The target is a VapC family toxin from a type II toxin-antitoxin system of Paracoccaceae: MRILVDTQALLWWLMDSERLGAKARRIFVSDEPVVSPVVLWEIAIKASLGKLSADVSEVSRVIAEQGLERLGISDRHMTSLQALPFHHRDPFDRMLIAQSEAEAMPLLTSDAKIARYGIAILDSTQ

The starting design is a minibinder of 77 residues: RAEEIIEAVRKFLKENPDWKVSAFFQDKNGNSTIEFYKASEFDKAVKKAKDKELPLVVFLYDPDKEDMIMVYIPVNQ

The two are predicted to dock like this:
Amino acid sequence: MRILVDTQALLWWLMDSERLGAKARRIFVSDEPVVSPVVLWEIAIKASLGKLSADVSEVSRVIAEQGLERLGISDRHMTSLQALPFHHRDPFDRMLIAQSEAEAMPLLTSDAKIARYGIAILDSTQ
Amino acid sequence: RAEEIIEAVRKFLKENPDWKVSAFFQDKNGNSTIEFYKASEFDKAVKKAKDKELPLVVFLYDPDKEDMIMVYIPVNQ
């Protein structure tokens, strides 16, 4: 099953963080985790601001090494983004929600508030 | 429509010269790059998107407050 992952879930996986729940770990091992370019984009911007110590080139290399699927940004995703109700201000989260809806993929996240958009959510802490 | 969005972004960046621009470029083969520009360099990103005939997706962000705006500019249409 293809499952879209958010930035926090990906970073927890890559850092082998105990905050990533056992069910979420099985998603990375046994399902088809999908990485959006906005995840790498968020990491790049936050690293450039000194808010995150991750290296985008290193993250990108490990994603490729583990064979994780990369998603592009399509016109269909942008159309879904424009139609989203404004419940949430984080543009990275808004794009992931739009992609989750457009691609009919559940979103792996720890943010329960995203359920308000009516997409399928998997809890990354479980 | 693209030109109206471009002009709106130009005006915003003139009023907010300390904001930064991050542009996402993706070709038809799936190759992608993330590039960073100063507010005064926004037209360089527009030119690159037009030259490559790609839509332009940008984040405009305030480095001090983490305030961000995503803008889609269909320059290829």

The binder lays four beta strands across a mostly helical site. On the target, Trp41 and Ile45 lie within a hydrophobic surface that also includes Pro37, Ala44, Leu49, Met78, Pro91, Phe92 and Met95, while loops supply Lys51 and Ile73. All the structures and outcomes here come from computational prediction and assessment of the interface, not from measurement. Each candidate makes one substitution in the working design, the best so far, and is compared with it.

Problem: Binder Tyr61, on strand 3, rests against target Ile45 and Leu49. What does Tyr61 to Phe do?

Solution: Predicted affinity is about the same, and Tyr61 stays. Phenylalanine touches the same two residues, which suggests that the hydroxyl adds little.

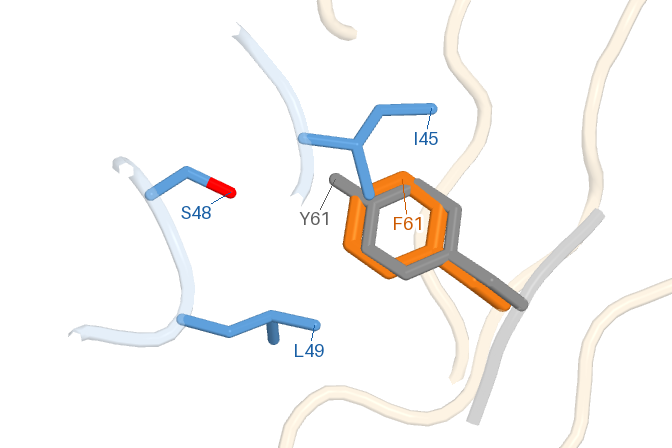
Tyr61 to Phe beside target Ile45, Ser48 and Leu49, with the old side chain gray, the new one orange and the target's residues blue. The close-ups each come from a single predicted structure, whose polar contacts are dashed; the text goes by what most predictions agree on, which may be fewer bonds.

Problem: On strand 1, binder Phe24 contacts target Pro37, Trp41 and Ile73. How does Phe24 to Leu fare?

Solution: It comes out ahead in the prediction and becomes the working design. Leucine keeps Pro37 and Trp41 but gives up Ile73. Binder Gln26 now packs against target Gly72 and Ile73, and binder Ile34 against target Leu40, so the smaller side chain may let its neighbours settle closer.

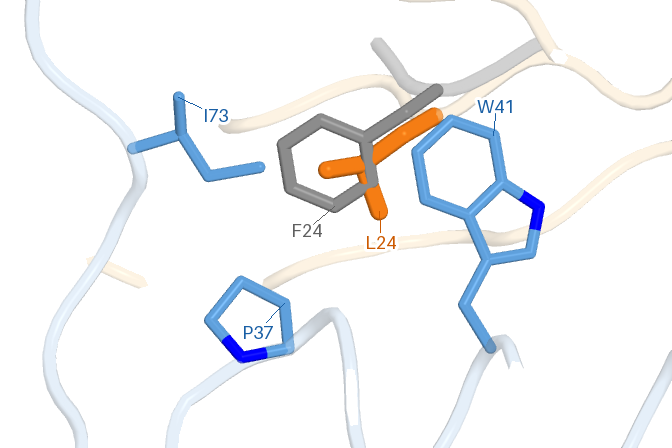
Phe24 to Leu, with target Pro37, Trp41 and Ile73.

Problem: In the working design, binder Tyr72 on strand 4 touches target Asp75 and Met78 and forms a hydrogen bond with the aspartate. What follows from Tyr72 to Lys?

Solution: Predicted affinity falls sharply. Lysine makes a salt bridge with Asp75 and still meets Met78, while binder Gln26 loses target Gly72. An ion pair, which must compete with water, probably cannot replace the broad surface of the ring.

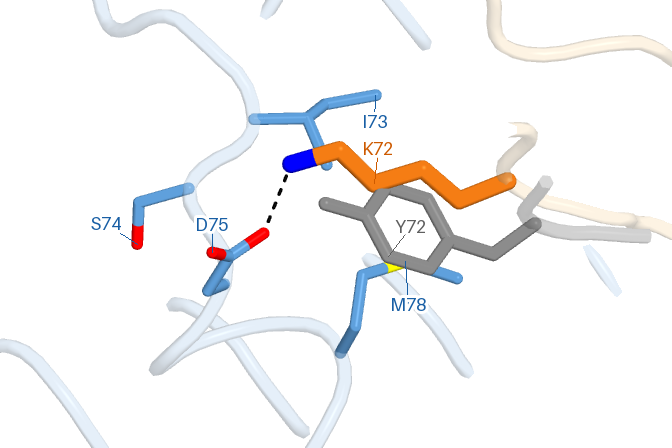
Tyr72 to Lys, near target Ile73, Ser74, Asp75 and Met78.

Problem: Binder Phe59, on strand 3, lies against target Trp41, Ile45, Pro91 and Phe92. What happens with Phe59 to Pro?

Solution: The candidate underperforms badly in silico, and no reliable bound arrangement emerges. Proline lacks a backbone amide hydrogen and restricts the chain's geometry, so it likely disrupts the strand.

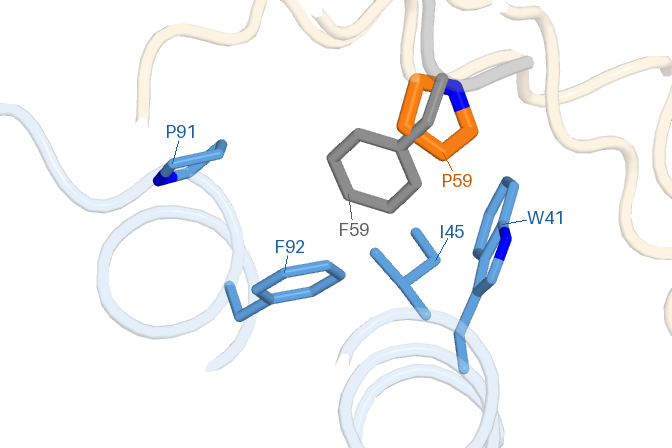
Phe59 to Pro, with target Trp41, Ile45, Pro91 and Phe92.

Problem: Binder Leu24 touches target Pro37 and Trp41. Where does Leu24 to Val rank?

Solution: It comes out far behind in the prediction, which cannot place the binder with confidence. Valine is hydrophobic too, but may be too short to fill this space.

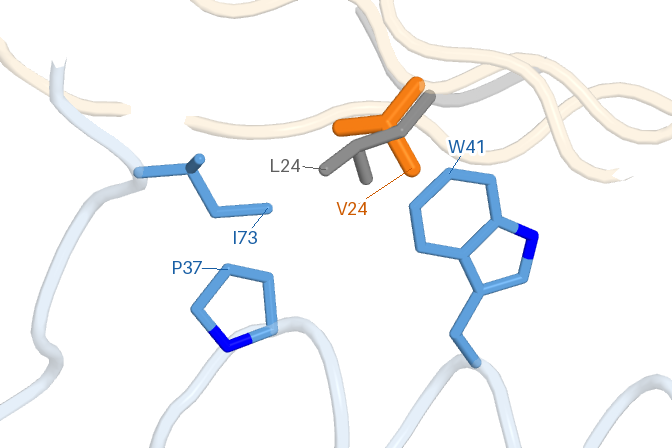
Leu24 to Val, with target Pro37, Trp41 and Ile73.

Problem: The ring of binder Tyr61 covers target Ile45 and Leu49. What is the effect of Tyr61 to Trp?

Solution: This candidate is expected to be a weaker binder. Tryptophan keeps only Ile45, while binder Ser22 loses target Ile45 and binder Met68 loses target Phe92. The larger ring may nudge the sheet out of position.

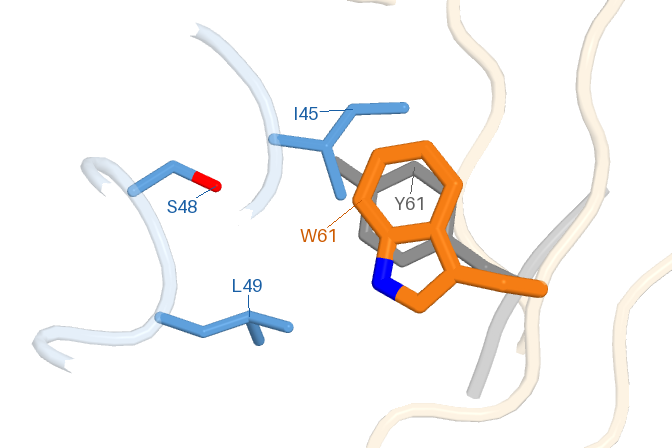
Tyr61 to Trp, beside target Ile45, Ser48 and Leu49.

Problem: Binder Glu66, on strand 4, leans on target Lys51 and forms a salt bridge with it. What comes of Glu66 to Asp?

Solution: The two are about level in the prediction, so Glu66 remains. The shorter aspartate keeps the salt bridge without the packing, which seems to matter little.

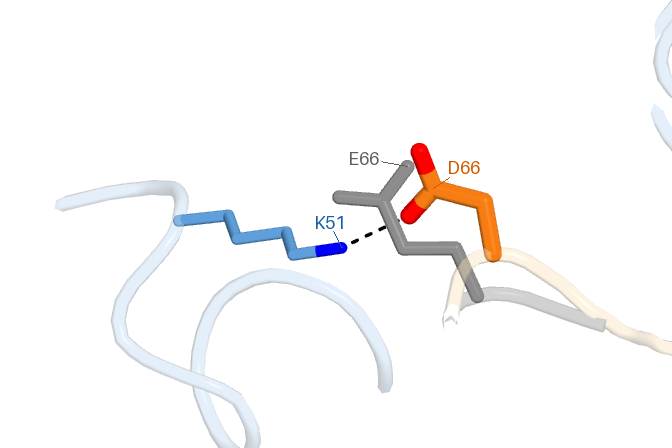
Glu66 to Asp, with target Lys51.

Problem: Binder Pro63 sits in a loop and only grazes target Leu49. How does Pro63 to Ile compare?

Solution: Predicted affinity falls. Isoleucine does pack against Leu49, so the contacts do not explain the result. One possibility is that proline's rigidity holds the loop in a useful shape.

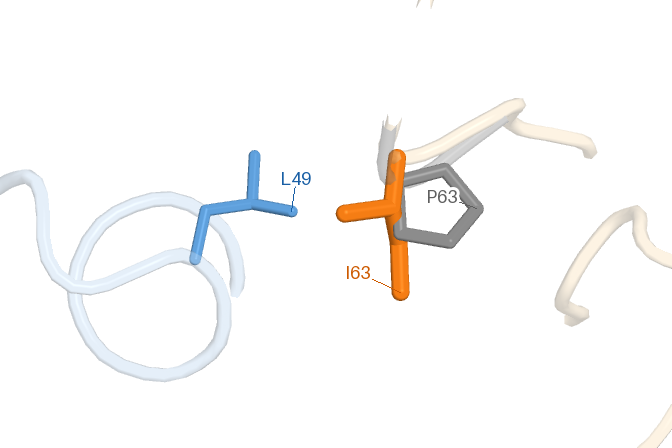
Pro63 to Ile, beside target Leu49.

Problem: On strand 2, binder Phe36 lies across target Ala44, Ile45 and Ser48. What does Phe36 to Leu bring?

Solution: A much weaker binder is expected, and its placement on the target is uncertain. The small side chains of Ala44 and Ser48 may leave a shallow surface that a flat ring covers better than a branched chain.

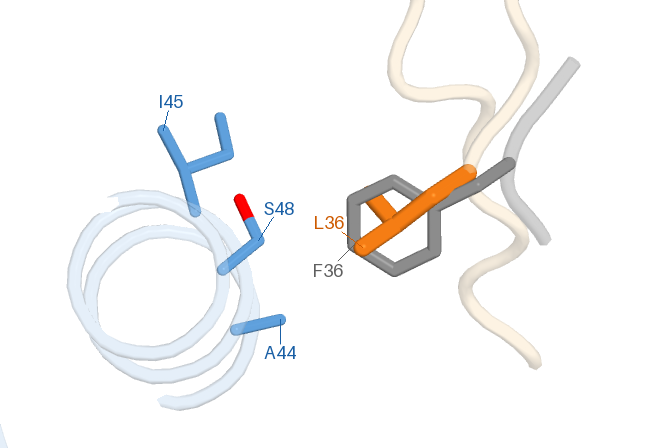
Phe36 to Leu, with target Ala44, Ile45 and Ser48.

Problem: Binder Glu66 pairs its charge with target Lys51. What happens with Glu66 to Phe?

Solution: Predicted affinity hardly moves, and the working design keeps its glutamate. Phenylalanine leaves Lys51 and rests on target Lys46. Either the salt bridge contributes little or the new contact offsets its loss.

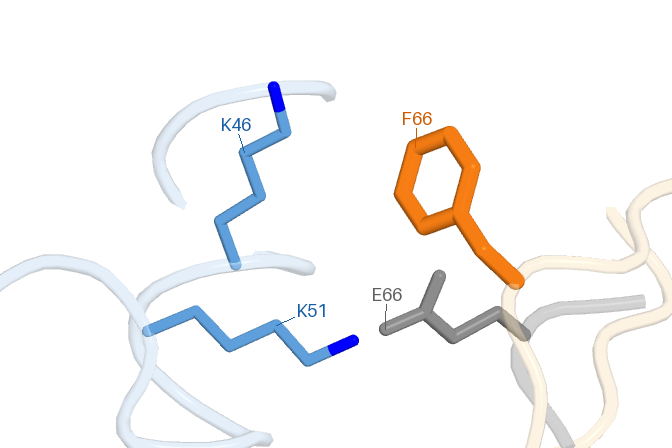
Glu66 to Phe, near target Lys46 and Lys51.

Problem: Binder Phe59 spans target Trp41, Ile45, Pro91 and Phe92. How does Phe59 to Val fare?

Solution: It outperforms the working design in silico and takes its place, carrying Leu24 along. Valine keeps all those contacts except Pro91, and binder Met70 gains target Trp41, Pro91 and Phe92. Valine suits a beta strand, and removing the ring plausibly makes room for the methionine.

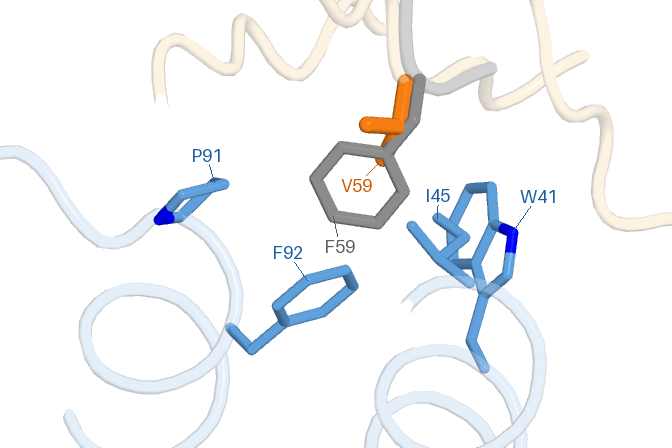
Phe59 to Val, among target Trp41, Ile45, Pro91 and Phe92.

Problem: Binder Gln26, on strand 1, touches target Gly72 and Ile73 and hydrogen bonds to the backbone of Ile73. What does Gln26 to His do?

Solution: The candidate comes out behind in the prediction. Histidine makes the same contacts, including the hydrogen bond, so they offer no explanation. Flexible glutamine may simply reach the backbone at a better angle.

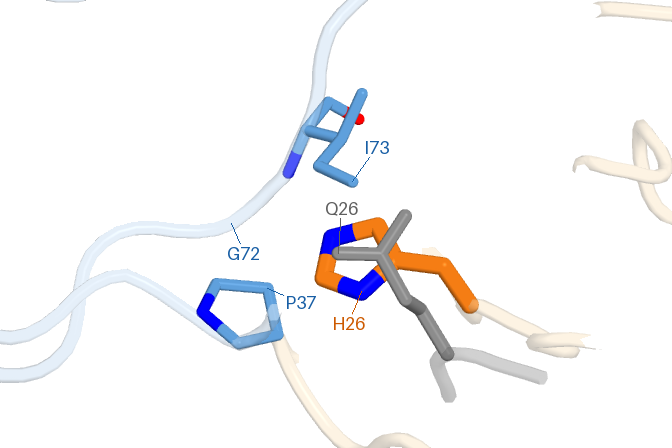
Gln26 to His, with target Pro37, Gly72 and Ile73.

Problem: Binder Leu24 sits against target Pro37 and Trp41. What follows from Leu24 to Lys?

Solution: Predicted affinity falls steeply, with no trustworthy model of the complex. Lysine would probably have to bury its charge among nonpolar groups, shedding water without gaining a partner.

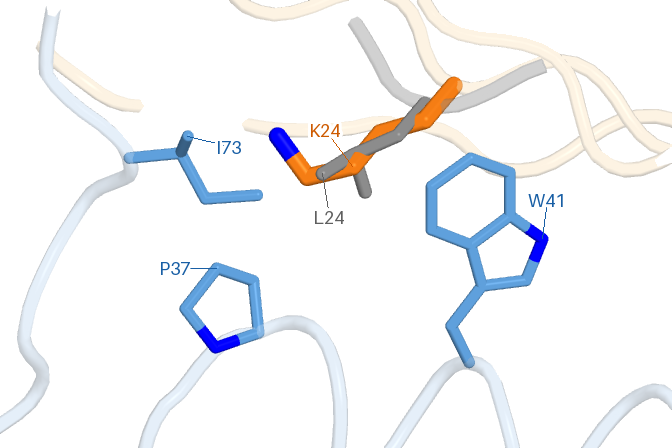
Leu24 to Lys, with target Pro37, Trp41 and Ile73.

Problem: On strand 3 of the working design, binder Val57 contacts target Trp41. Where does Val57 to Glu rank?

Solution: It underperforms in silico. Glutamate still touches Trp41, and binder Phe36 regains a contact with target Ser48 that the working design now lacks. The likely cost is placing a carboxylate against a hydrophobic surface.

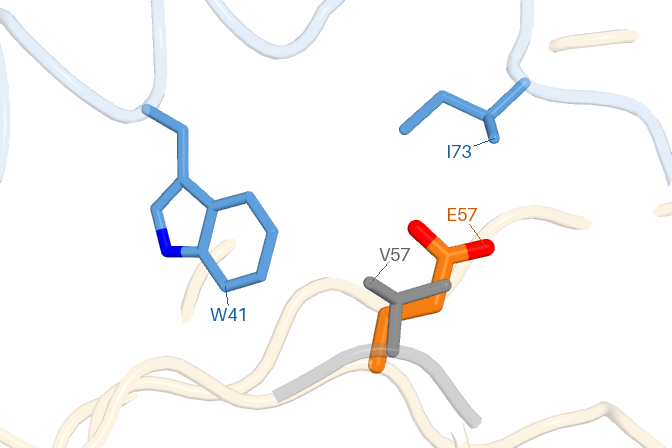
Val57 to Glu, beside target Trp41 and Ile73.

Problem: Binder Ser22, on strand 1, hydrogen bonds to target Trp41 and fits against both it and target Ile45. What is the effect of Ser22 to Tyr?

Solution: The candidate is expected to be a far weaker binder. Tyrosine keeps Ile45 and hydrogen bonds to target Ser48, but loses Trp41. Binder Phe36 also parts from target Ala44 and Ile45, and binder Tyr61 from Ile45, as though the added bulk wedges the surfaces apart.

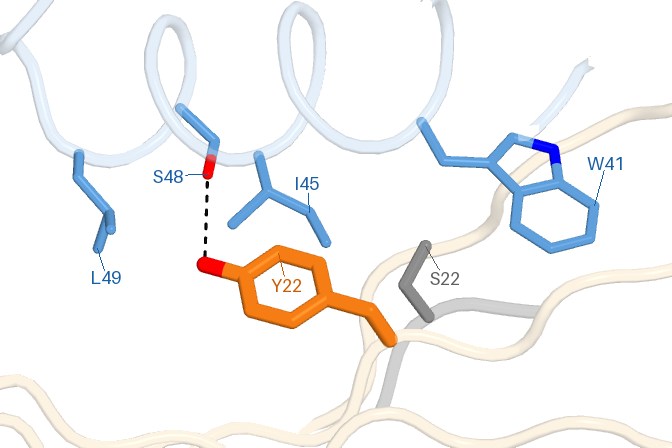
Ser22 to Tyr, with target Trp41, Ile45, Ser48 and Leu49.

Problem: Binder Phe36 currently rests on target Ala44 and Ile45. How does Phe36 to Ile compare?

Solution: Predicted affinity falls. Isoleucine only brushes target Ala44 and Ser48. Binder Leu24 picks up target Ile73 and binder Tyr61 hydrogen bonds to Ser48, but these gains apparently do not make up for the missing ring.

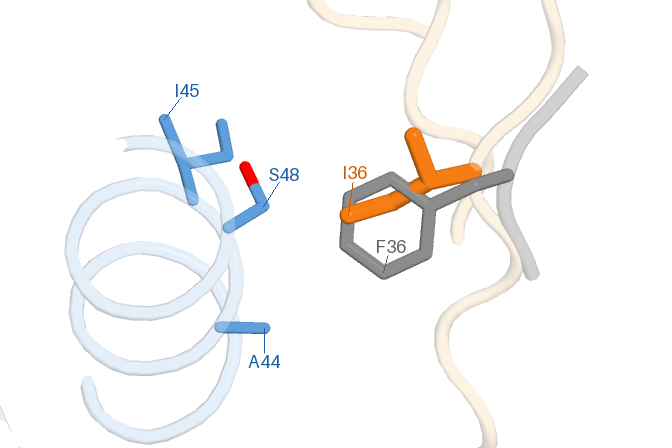
Phe36 to Ile, near target Ala44, Ile45 and Ser48.

Problem: With binder Phe36 again on target Ala44 and Ile45, what does Phe36 to Arg do?

Solution: It comes out far behind in the prediction. Arginine hydrogen bonds to target Ser48 and loses both hydrophobic contacts. Together with leucine and isoleucine, this points to a preference for a flat, nonpolar side chain.

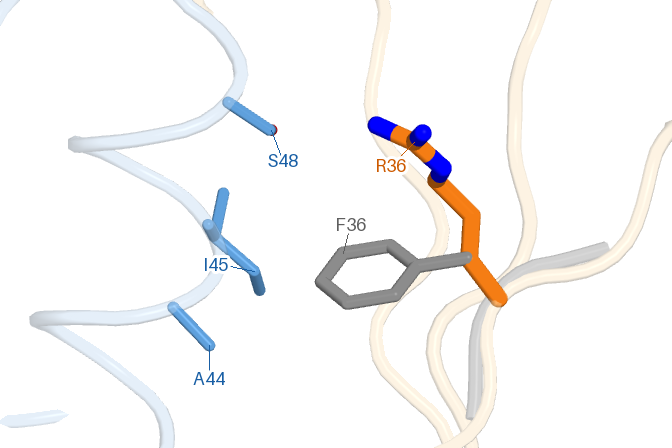
Phe36 to Arg, with target Ala44, Ile45 and Ser48.

Problem: Binder Val57 touches target Trp41. What comes of Val57 to Phe?

Solution: Predicted affinity rises, and the substitution joins the working design. Phenylalanine keeps Trp41 and reaches target Ile73, while binder Phe36 gains target Ser48. Binder Met70 loses target Met95, and binder Tyr72 its hydrogen bond to target Asp75. Filling the hydrophobic space near Ile73 seems to outweigh those losses.

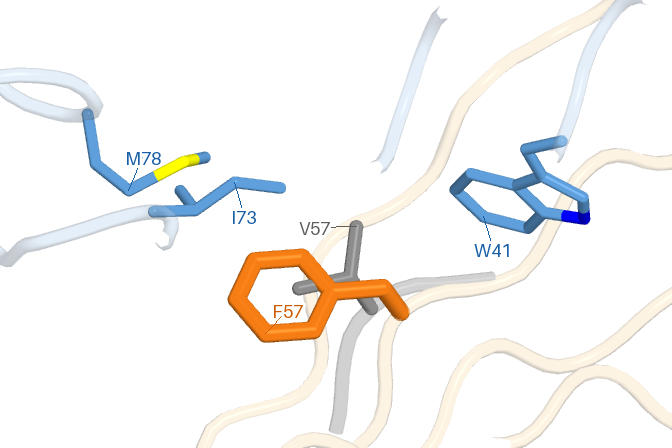
Val57 to Phe, with target Trp41, Ile73 and Met78.

The best design overall combines Phe24 to Leu, Phe59 to Val and Val57 to Phe. It comes out far ahead of the start in the prediction, with a confidently modelled interface.

Its sequence is: RAEEIIEAVRKFLKENPDWKVSALFQDKNGNSTIEFYKASEFDKAVKKAKDKELPLFVVLYDPDKEDMIMVYIPVNQ

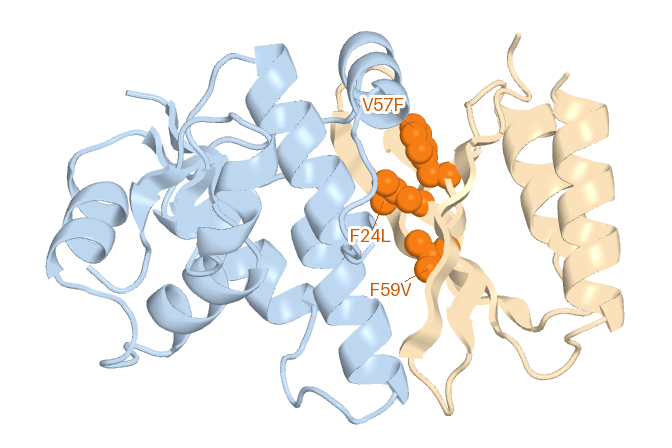
The final complex, with the target pale blue, the binder pale orange and the side chains that differ from the start as orange spheres.

Against this target, the predictions favor a closely fitted hydrophobic face around its Trp41 and Ile45. On the binder, that means a medium-sized leucine at 24, a compact valine at 59 and phenylalanine rings at 36 and 57, with Met68 and Met70 covering target Pro91 and Phe92. They also favor tyrosine or phenylalanine at binder position 61, over target Ile45 and Leu49, and tyrosine over lysine at 72, against target Met78. The preferred polar residues of the binder are the small Ser22, hydrogen bonded to target Trp41, and Gln26, which reaches the backbone of target Ile73. Binder position 66 is more permissive, accepting either acidic residue or phenylalanine.

The predictions disfavor charge at binder positions 24, 36 and 57, extra bulk at 22 and 61, a side chain as short as valine at 24, and branched chains in place of the ring at 36. They also count against histidine at 26, proline in the strand at 59 and isoleucine in place of the loop proline at 63. Throughout, they reward a side chain that fits together with its neighbours more reliably than one that merely adds a hydrogen bond or salt bridge.